Interviewer: The target is a glycosyl transferase family 1 domain-containing protein from Pyrococcus furiosus: MSSEDIEGFKKKFNIRPDNFYLLGHSLTAVKMKAEGAKLLIRCLPSLPNNVYLLLSRNGRFIDALKQYAREIGVEDRVIFTGDLDNPHIATTVADIYTHITFGEGLPLALLEVMKIGKPIIASKIGGIPEAIRHPLEGILVENKAEDIIQRVEFLFQNPKIRRKMSVISRRAVEKRFSWRKTAFVLLKHFSKKPDK

The starting binder is a nanobody, numbered sequentially rather than by an antibody scheme: QVQLQESGGGLVQPGGSLRLSCAASGSIPIILLMGWYRQAPGKQREQVATIYIFGEIEYADSVKGRFTISRDNAKNTVYLQMNSLKPEDTAVYYCNALAFTDDDDVVDSWGQGTQVTVSS

Here is the predicted structure of the unmutated complex.
Amino acid sequence: MSSEDIEGFKKKFNIRPDNFYLLGHSLTAVKMKAEGAKLLIRCLPSLPNNVYLLLSRNGRFIDALKQYAREIGVEDRVIFTGDLDNPHIATTVADIYTHITFGEGLPLALLEVMKIGKPIIASKIGGIPEAIRHPLEGILVENKAEDIIQRVEFLFQNPKIRRKMSVISRRAVEKRFSWRKTAFVLLKHFSKKPDK
Amino acid sequence: QVQLQESGGGLVQPGGSLRLSCAASGSIPIILLMGWYRQAPGKQREQVATIYIFGEIEYADSVKGRFTISRDNAKNTVYLQMNSLKPEDTAVYYCNALAFTDDDDVVDSWGQGTQVTVSS
Repeated sequence: MSSEDIEGFKKKFNIRPDNFYLLGHSLTAVKMKAEGAKLLIRCLPSLPNNVYLLLSRNGRFIDALKQYAREIGVEDRVIFTGDLDNPHIATTVADIYTHITFGEGLPLALLEVMKIGKPIIASKIGGIPEAIRHPLEGILVENKAEDIIQRVEFLFQNPKIRRKMSVISRRAVEKRFSWRKTAFVLLKHFSKKPDK
Repeated sequence: QVQLQESGGGLVQPGGSLRLSCAASGSIPIILLMGWYRQAPGKQREQVATIYIFGEIEYADSVKGRFTISRDNAKNTVYLQMNSLKPEDTAVYYCNALAFTDDDDVVDSWGQGTQVTVSS
């Protein structure tokens, strides 16, 4: 991924250095992920004016999310990128990843963000607490707007902690989750069969 | 540097109570968590209770309903109220704090430990 690709993305979506970007879990074709994105949009009015939400990929709930953002007056603070040729560009540009969802097994998308090394706020559900160690590998949160707002504001105000979390998150994945180990854990988690 | 001062351990009969306290001192800009671990002879150190920066609390299953962690933010002090003590609670109890320092470091600090003995 070249610096030219990153600069092209920033120009296309008017990404400015004085703004703060949350990347949401943007698989909007899945209702439980779309409800998470809606909750993040609901948080925006209570966050600093320069906080923006990036939502990548298309999905059947995109139009509903746009309508909701309009209804609460924050449509201009939500960036819908559509499908990206390289989905890691949005992750690279974002200041933090906000993995807010109402349903999750073992989250492969979360592990990919950890490999890139971004600060994470993630819902305390399903397999997420098994993937990250609170709070330095990622901050766990209840699916309540007040709780999410508090954690986003904490990271917004503490850039040195964000940098440390990025390093620790990446080291954690390199140590605990290889591709082989990740596949094995997923097979055990989803199969619900006794070990042979 | 973060230094942890523990107190409140001792000898108690089964069913009894003890209250541990742990005060953090030094240069402590942000405390991310404080809590208690314990280690019985021949065993690995295990989490007992932790209170996180945003007020979340975790307990080991073996102590839920009997132990209560609380924090006084003004004093950078954490307390562990231990009720209905059992012989299997006998261990050295260690205070732990994870703090973010002004030097862009995260410091994982441990107390010296305090002995809790529950004798029949």

Where does it sit?

Designer: Across a target loop containing H134, P135 and L136, the strand residue I139, and helical residues including R151, F154, K160, I161 and K164. All three of the binder's CDR loops take part. Every structure and every effect on binding here is a computer's prediction, not a measurement.

Interviewer: Each trial edits the incumbent, the best design so far. Binder L33, in CDR1, just grazes target P135. Would L33->N change binding?

Designer: Yes, it is predicted to strengthen it, so this becomes the incumbent. N33 has no lasting contact with the target, so the contacts don't explain the gain.

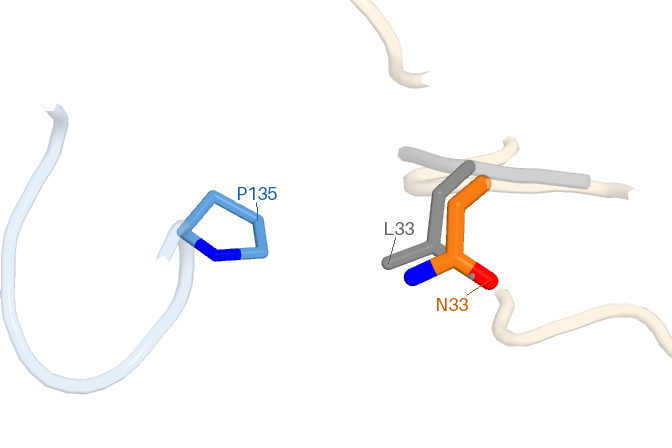
L33->N near target P135, with the old side chain gray, the new one orange and target residues blue. Dashes in these pictures mark polar contacts in a single prediction; only those that persist from model to model count as bonds in the text.

Interviewer: Binder L98, in CDR3, rests against target L136. After L98->F, is binding more or less avid?

Designer: Less avid in the prediction, which finds no reliable placement for the binder. The ring may be too bulky beside L136.

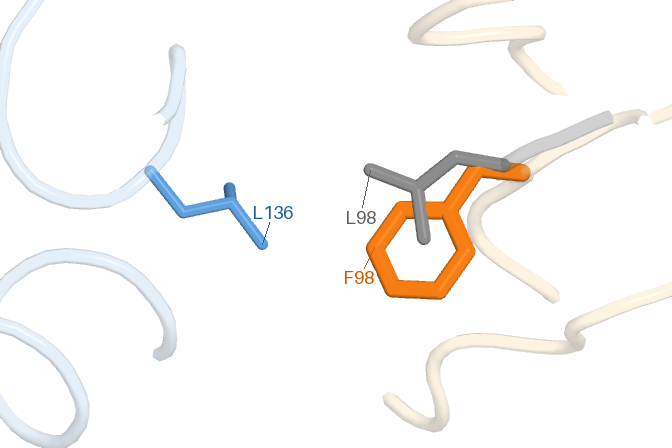
L98->F beside target L136.

Interviewer: Binder L32, in CDR1, lies against target P135 and L136. Is L32->S worth keeping?

Designer: No, predicted binding declines and the pose becomes uncertain. Serine is probably too small and polar to cover those nonpolar residues.

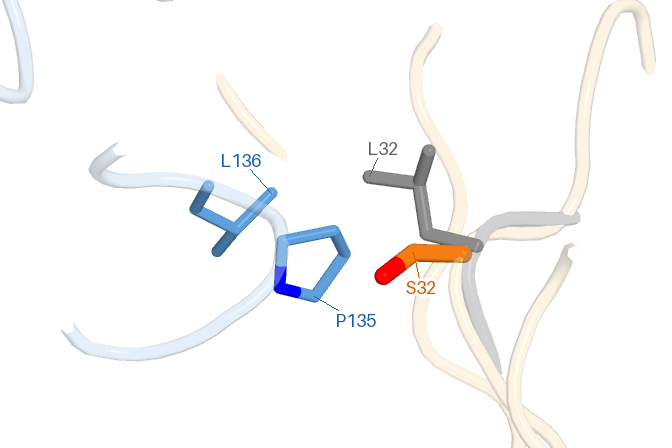
L32->S with target P135 and L136.

Interviewer: Binder F54, in CDR2, nestles among target I139, Q150, R151 and F154. Does F54->Y favour or disfavour the complex?

Designer: Neither; the prediction is about level, so F54 stays. Tyrosine keeps much of the packing and hydrogen-bonds to target H134, with a backbone hydrogen bond to Q150. Those bonds may only repay the cost of taking polar groups out of water.

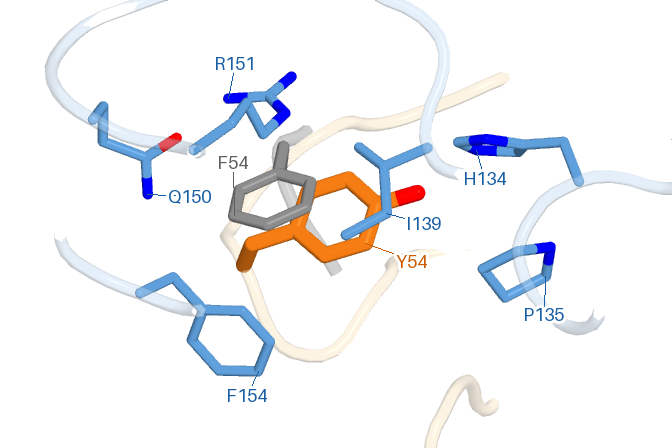
F54->Y among target H134, I139, Q150, R151 and F154.

Interviewer: Binder L32 covers target P135 and L136, while F100, in CDR3, meets target I161 and K164. Is L32->P + F100->Y tighter or looser?

Designer: Looser, as modelled. P32 loses its hold on the target. Y100 hydrogen-bonds to the backbone of target L136 and touches L136, I161, K164, M165 and I168. The lost leucine contact may be the cost, but this trial cannot separate the edits.

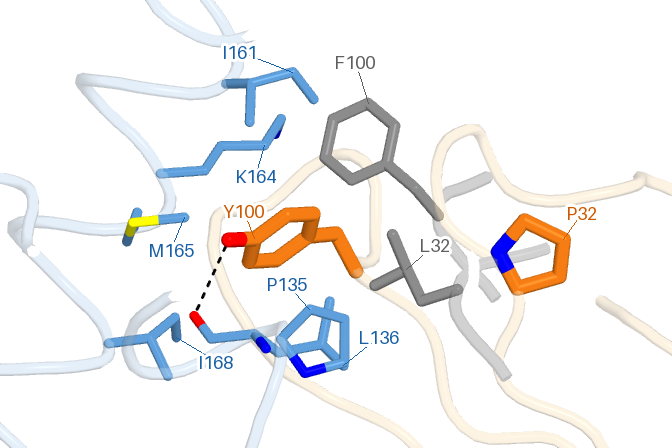
L32->P + F100->Y near target P135, L136, I161, K164, M165 and I168, with the old binder laid onto the new pose.

Interviewer: Binder F54 sits by target I139, Q150, R151 and F154, and D104, in CDR3, forms a salt bridge with target K160. Would F54->I + D104->P make a difference?

Designer: Yes, predicted binding is far weaker, with no trustworthy pose. The pair removes a ring and a charge, and proline constrains the loop; any of these could matter.

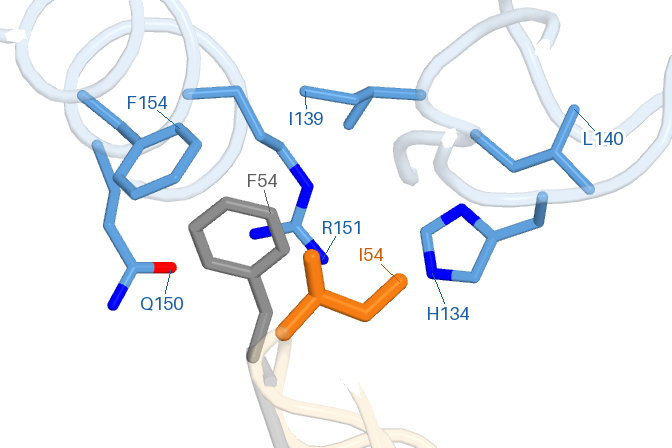
F54->I near target I139, Q150, R151 and F154, with the variant laid onto the earlier pose.

Interviewer: Binder I30, in CDR1, leans on target I161. Does I30->F make binding more or less avid?

Designer: Less avid, the model suggests. F30 reaches target F154 as well as I161, so the contacts don't account for the decline. Touching more residues need not mean fitting better.

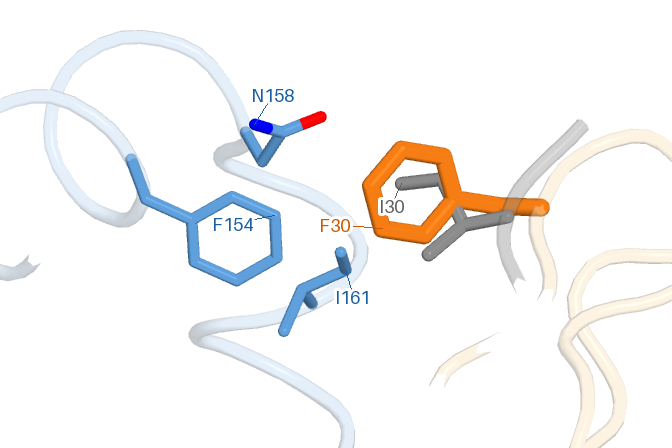
I30->F near target F154, N158 and I161.

Interviewer: Back to binder L32, against target P135 and L136. Would L32->Y be worth adopting?

Designer: No, predicted binding falls sharply and the placement is unreliable. Since smaller residues also lost, this spot seems to want leucine's particular size and shape.

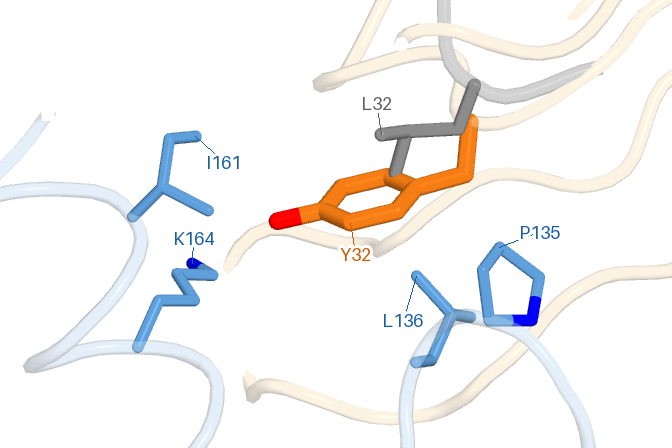
L32->Y with target P135, L136, I161 and K164.

Interviewer: Take binder F54, in its niche by target I139 and F154, and F100, against target I161 and K164. Is the complex favoured by F54->I + F100->E?

Designer: It is strongly disfavoured in the prediction, and no convincing pose emerges. Glutamate might suit a lysine, but would also put charge against I161. With both rings gone, neither edit can take the blame alone.

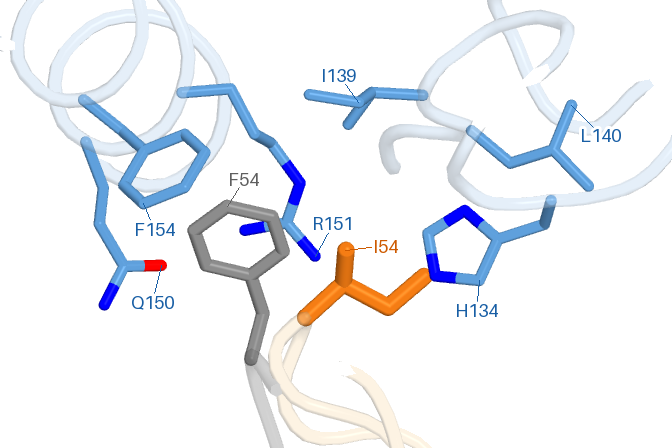
F54->I near target I139, Q150, R151 and F154, with the variant superimposed on the earlier pose.

Interviewer: Is L32->R, replacing the binder leucine that covers target P135 and L136, tighter or looser?

Designer: Much looser by prediction, with the docking left in doubt. A long, charged side chain probably suits this nonpolar patch poorly, especially with target R133 nearby.

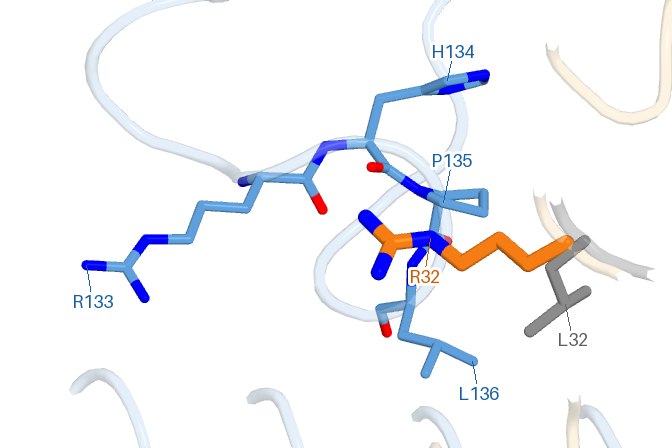
L32->R near target R133, H134, P135 and L136, with the variant laid onto the earlier pose.

Interviewer: Binder I30 touches target I161, and F54 touches target I139, Q150, R151 and F154. Would I30->F + F54->V alter binding?

Designer: Yes, it is predicted to be far weaker, without a dependable pose. I30->F alone cost less, which suggests valine adds to the damage, perhaps because it is too short to fill the niche.

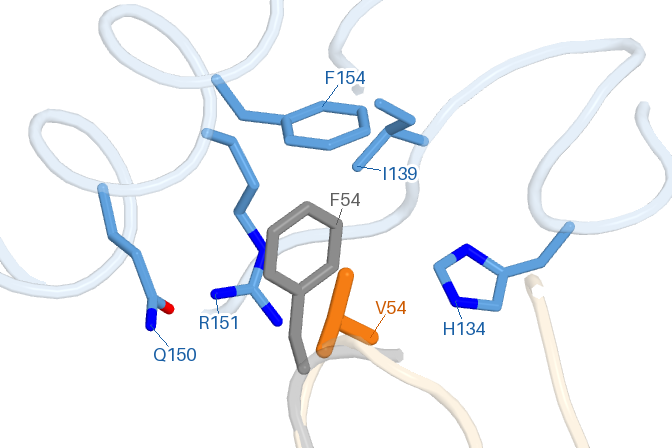
F54->V near target I139, Q150, R151 and F154, with the variant laid onto the earlier pose.

Interviewer: Binder Y52, in CDR2, lies against target H134. After Y52->H, is binding more or less avid?

Designer: Less avid, it appears from the prediction, and the pose is uncertain. The smaller, more polar ring may cover H134 less well.

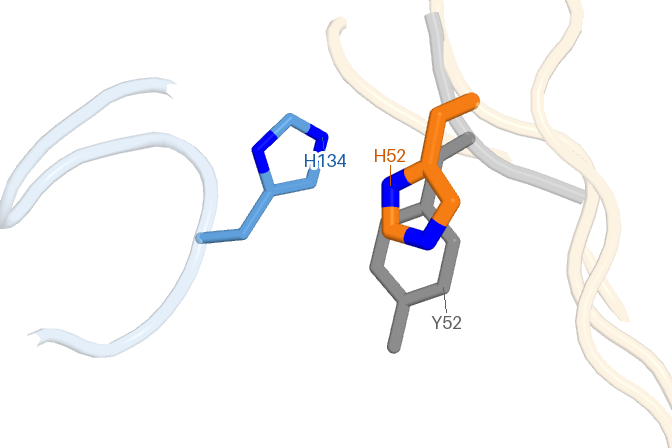
Y52->H beside target H134.

Interviewer: Binder F54 still contacts target I139, Q150, R151 and F154, and L98 contacts target L136. Is F54->M + L98->N worth keeping?

Designer: Yes, predicted binding improves, and both edits enter the incumbent. M54 retains contact with target I139, R151 and F154, while N98 brushes target R133. Flexible methionine may mould to the niche, and asparagine may suit the polar edge, but neither is tested alone.

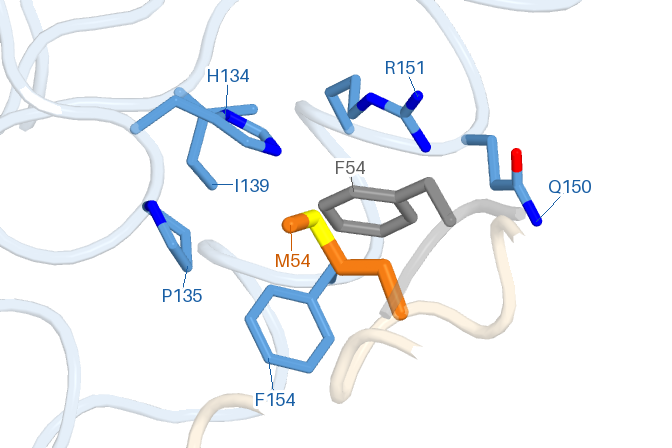
F54->M among target H134, P135, I139, Q150, R151 and F154.

Interviewer: Binder D104 now forms salt bridges with target R163 and K164, and a backbone hydrogen bond to R171. Does D104->G favour or disfavour the complex?

Designer: It heavily disfavours it in the model, which no longer places the binder reliably. Glycine removes the negative charge facing this basic helix and may also loosen CDR3.

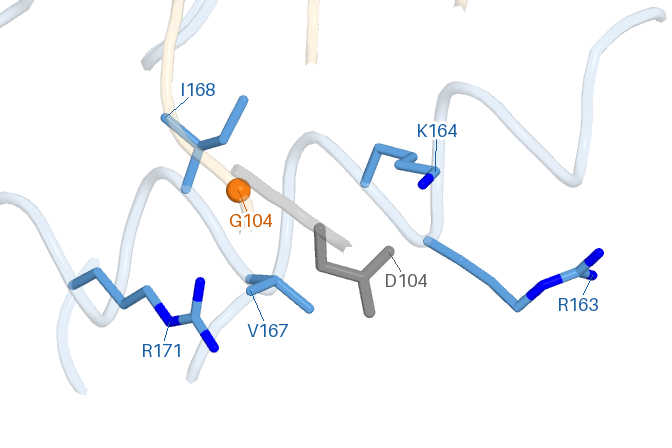
D104->G near target R163, K164 and R171.

Interviewer: Binder F100 now lies among target L136, K164, M165 and I168, and D105, also in CDR3, skims target I168 and R171. Is F100->L + D105->S tighter or looser?

Designer: Far looser, as computed, with no credible pose. Leucine may underfill the ring's space, and serine removes an acid near R171, but their shares are unknown.

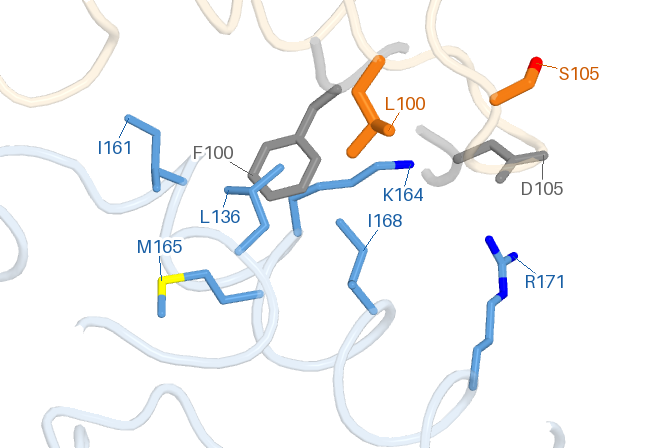
F100->L + D105->S near target L136, K164, M165, I168 and R171.

Interviewer: With binder F100 among those same target residues, would F100->Y alone change binding?

Designer: Yes, it is predicted to be stronger, and this becomes the incumbent. Y100 keeps the ring's contacts and adds a hydrogen bond to the backbone of target L136, which plausibly anchors it. Binder M54 also gains contact with target P135. This suggests proline was the problem in the earlier pairing, though the background has since changed.

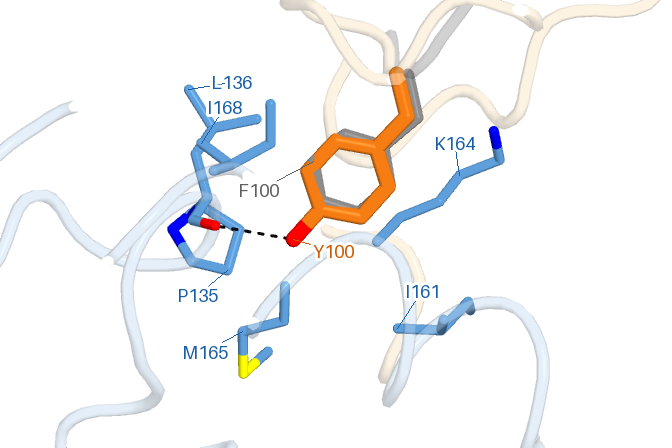
F100->Y among target L136, K164, M165 and I168.

Interviewer: Binder P29, in CDR1, makes no consistent contact with the target. After P29->K, is binding more or less avid?

Designer: Much less avid by prediction, and the pose is unresolved. Lost contacts can't explain it. Proline may hold CDR1 in shape, or lysine may be repelled by target K160.

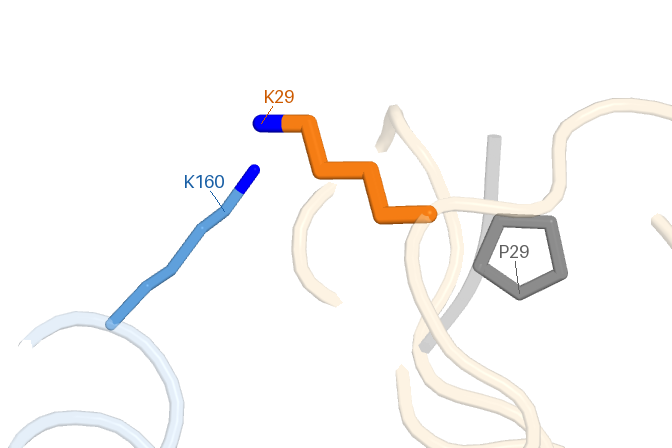
P29->K near target K160, with the variant laid onto the earlier pose.

Interviewer: Which design comes out best overall?

Designer: The one carrying L33->N + F54->M + L98->N + F100->Y. It is predicted to bind far better than the start, with a confidently modelled interface. Its sequence is: QVQLQESGGGLVQPGGSLRLSCAASGSIPIILNMGWYRQAPGKQREQVATIYIMGEIEYADSVKGRFTISRDNAKNTVYLQMNSLKPEDTAVYYCNANAYTDDDDVVDSWGQGTQVTVSS

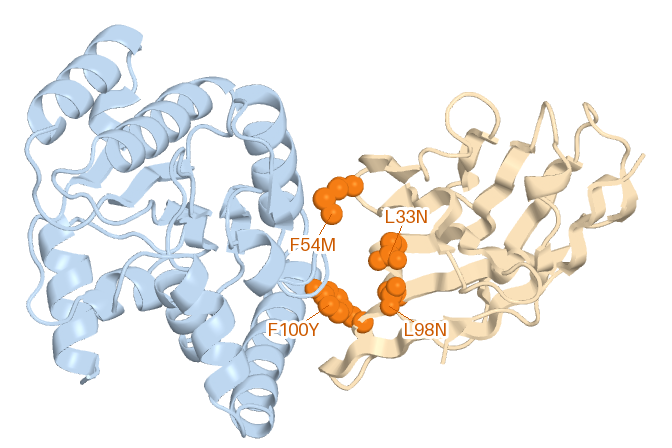
The whole final complex, with the target pale blue, the binder pale orange and side chains that differ from the start as orange spheres.

Interviewer: What does this target want from a binder?

Designer: The predictions favour close coverage of the target loop. Binder L32 covers P135 and L136, Y52 covers H134 and P135, and Y100 combines ring packing with a hydrogen bond to the L136 backbone. Binder N98 hydrogen-bonds to target R133 in the final model.

By target I139 and F154, they favour methionine or an aromatic ring at binder position 54. At the basic edges they favour acids: binder D104 pairs with target R163 and K164, and E56, though never edited, pairs with R151. Binder I30, I53 and V106 add nonpolar contacts, while P29 and N33 seem to help indirectly.

They argue against replacing binder L32 or D104, phenylalanine at 30 or 98, histidine at 52 and lysine at 29. Isoleucine or valine at 54 and non-aromatic residues at 100 also look unfavourable, although those appear only in paired edits.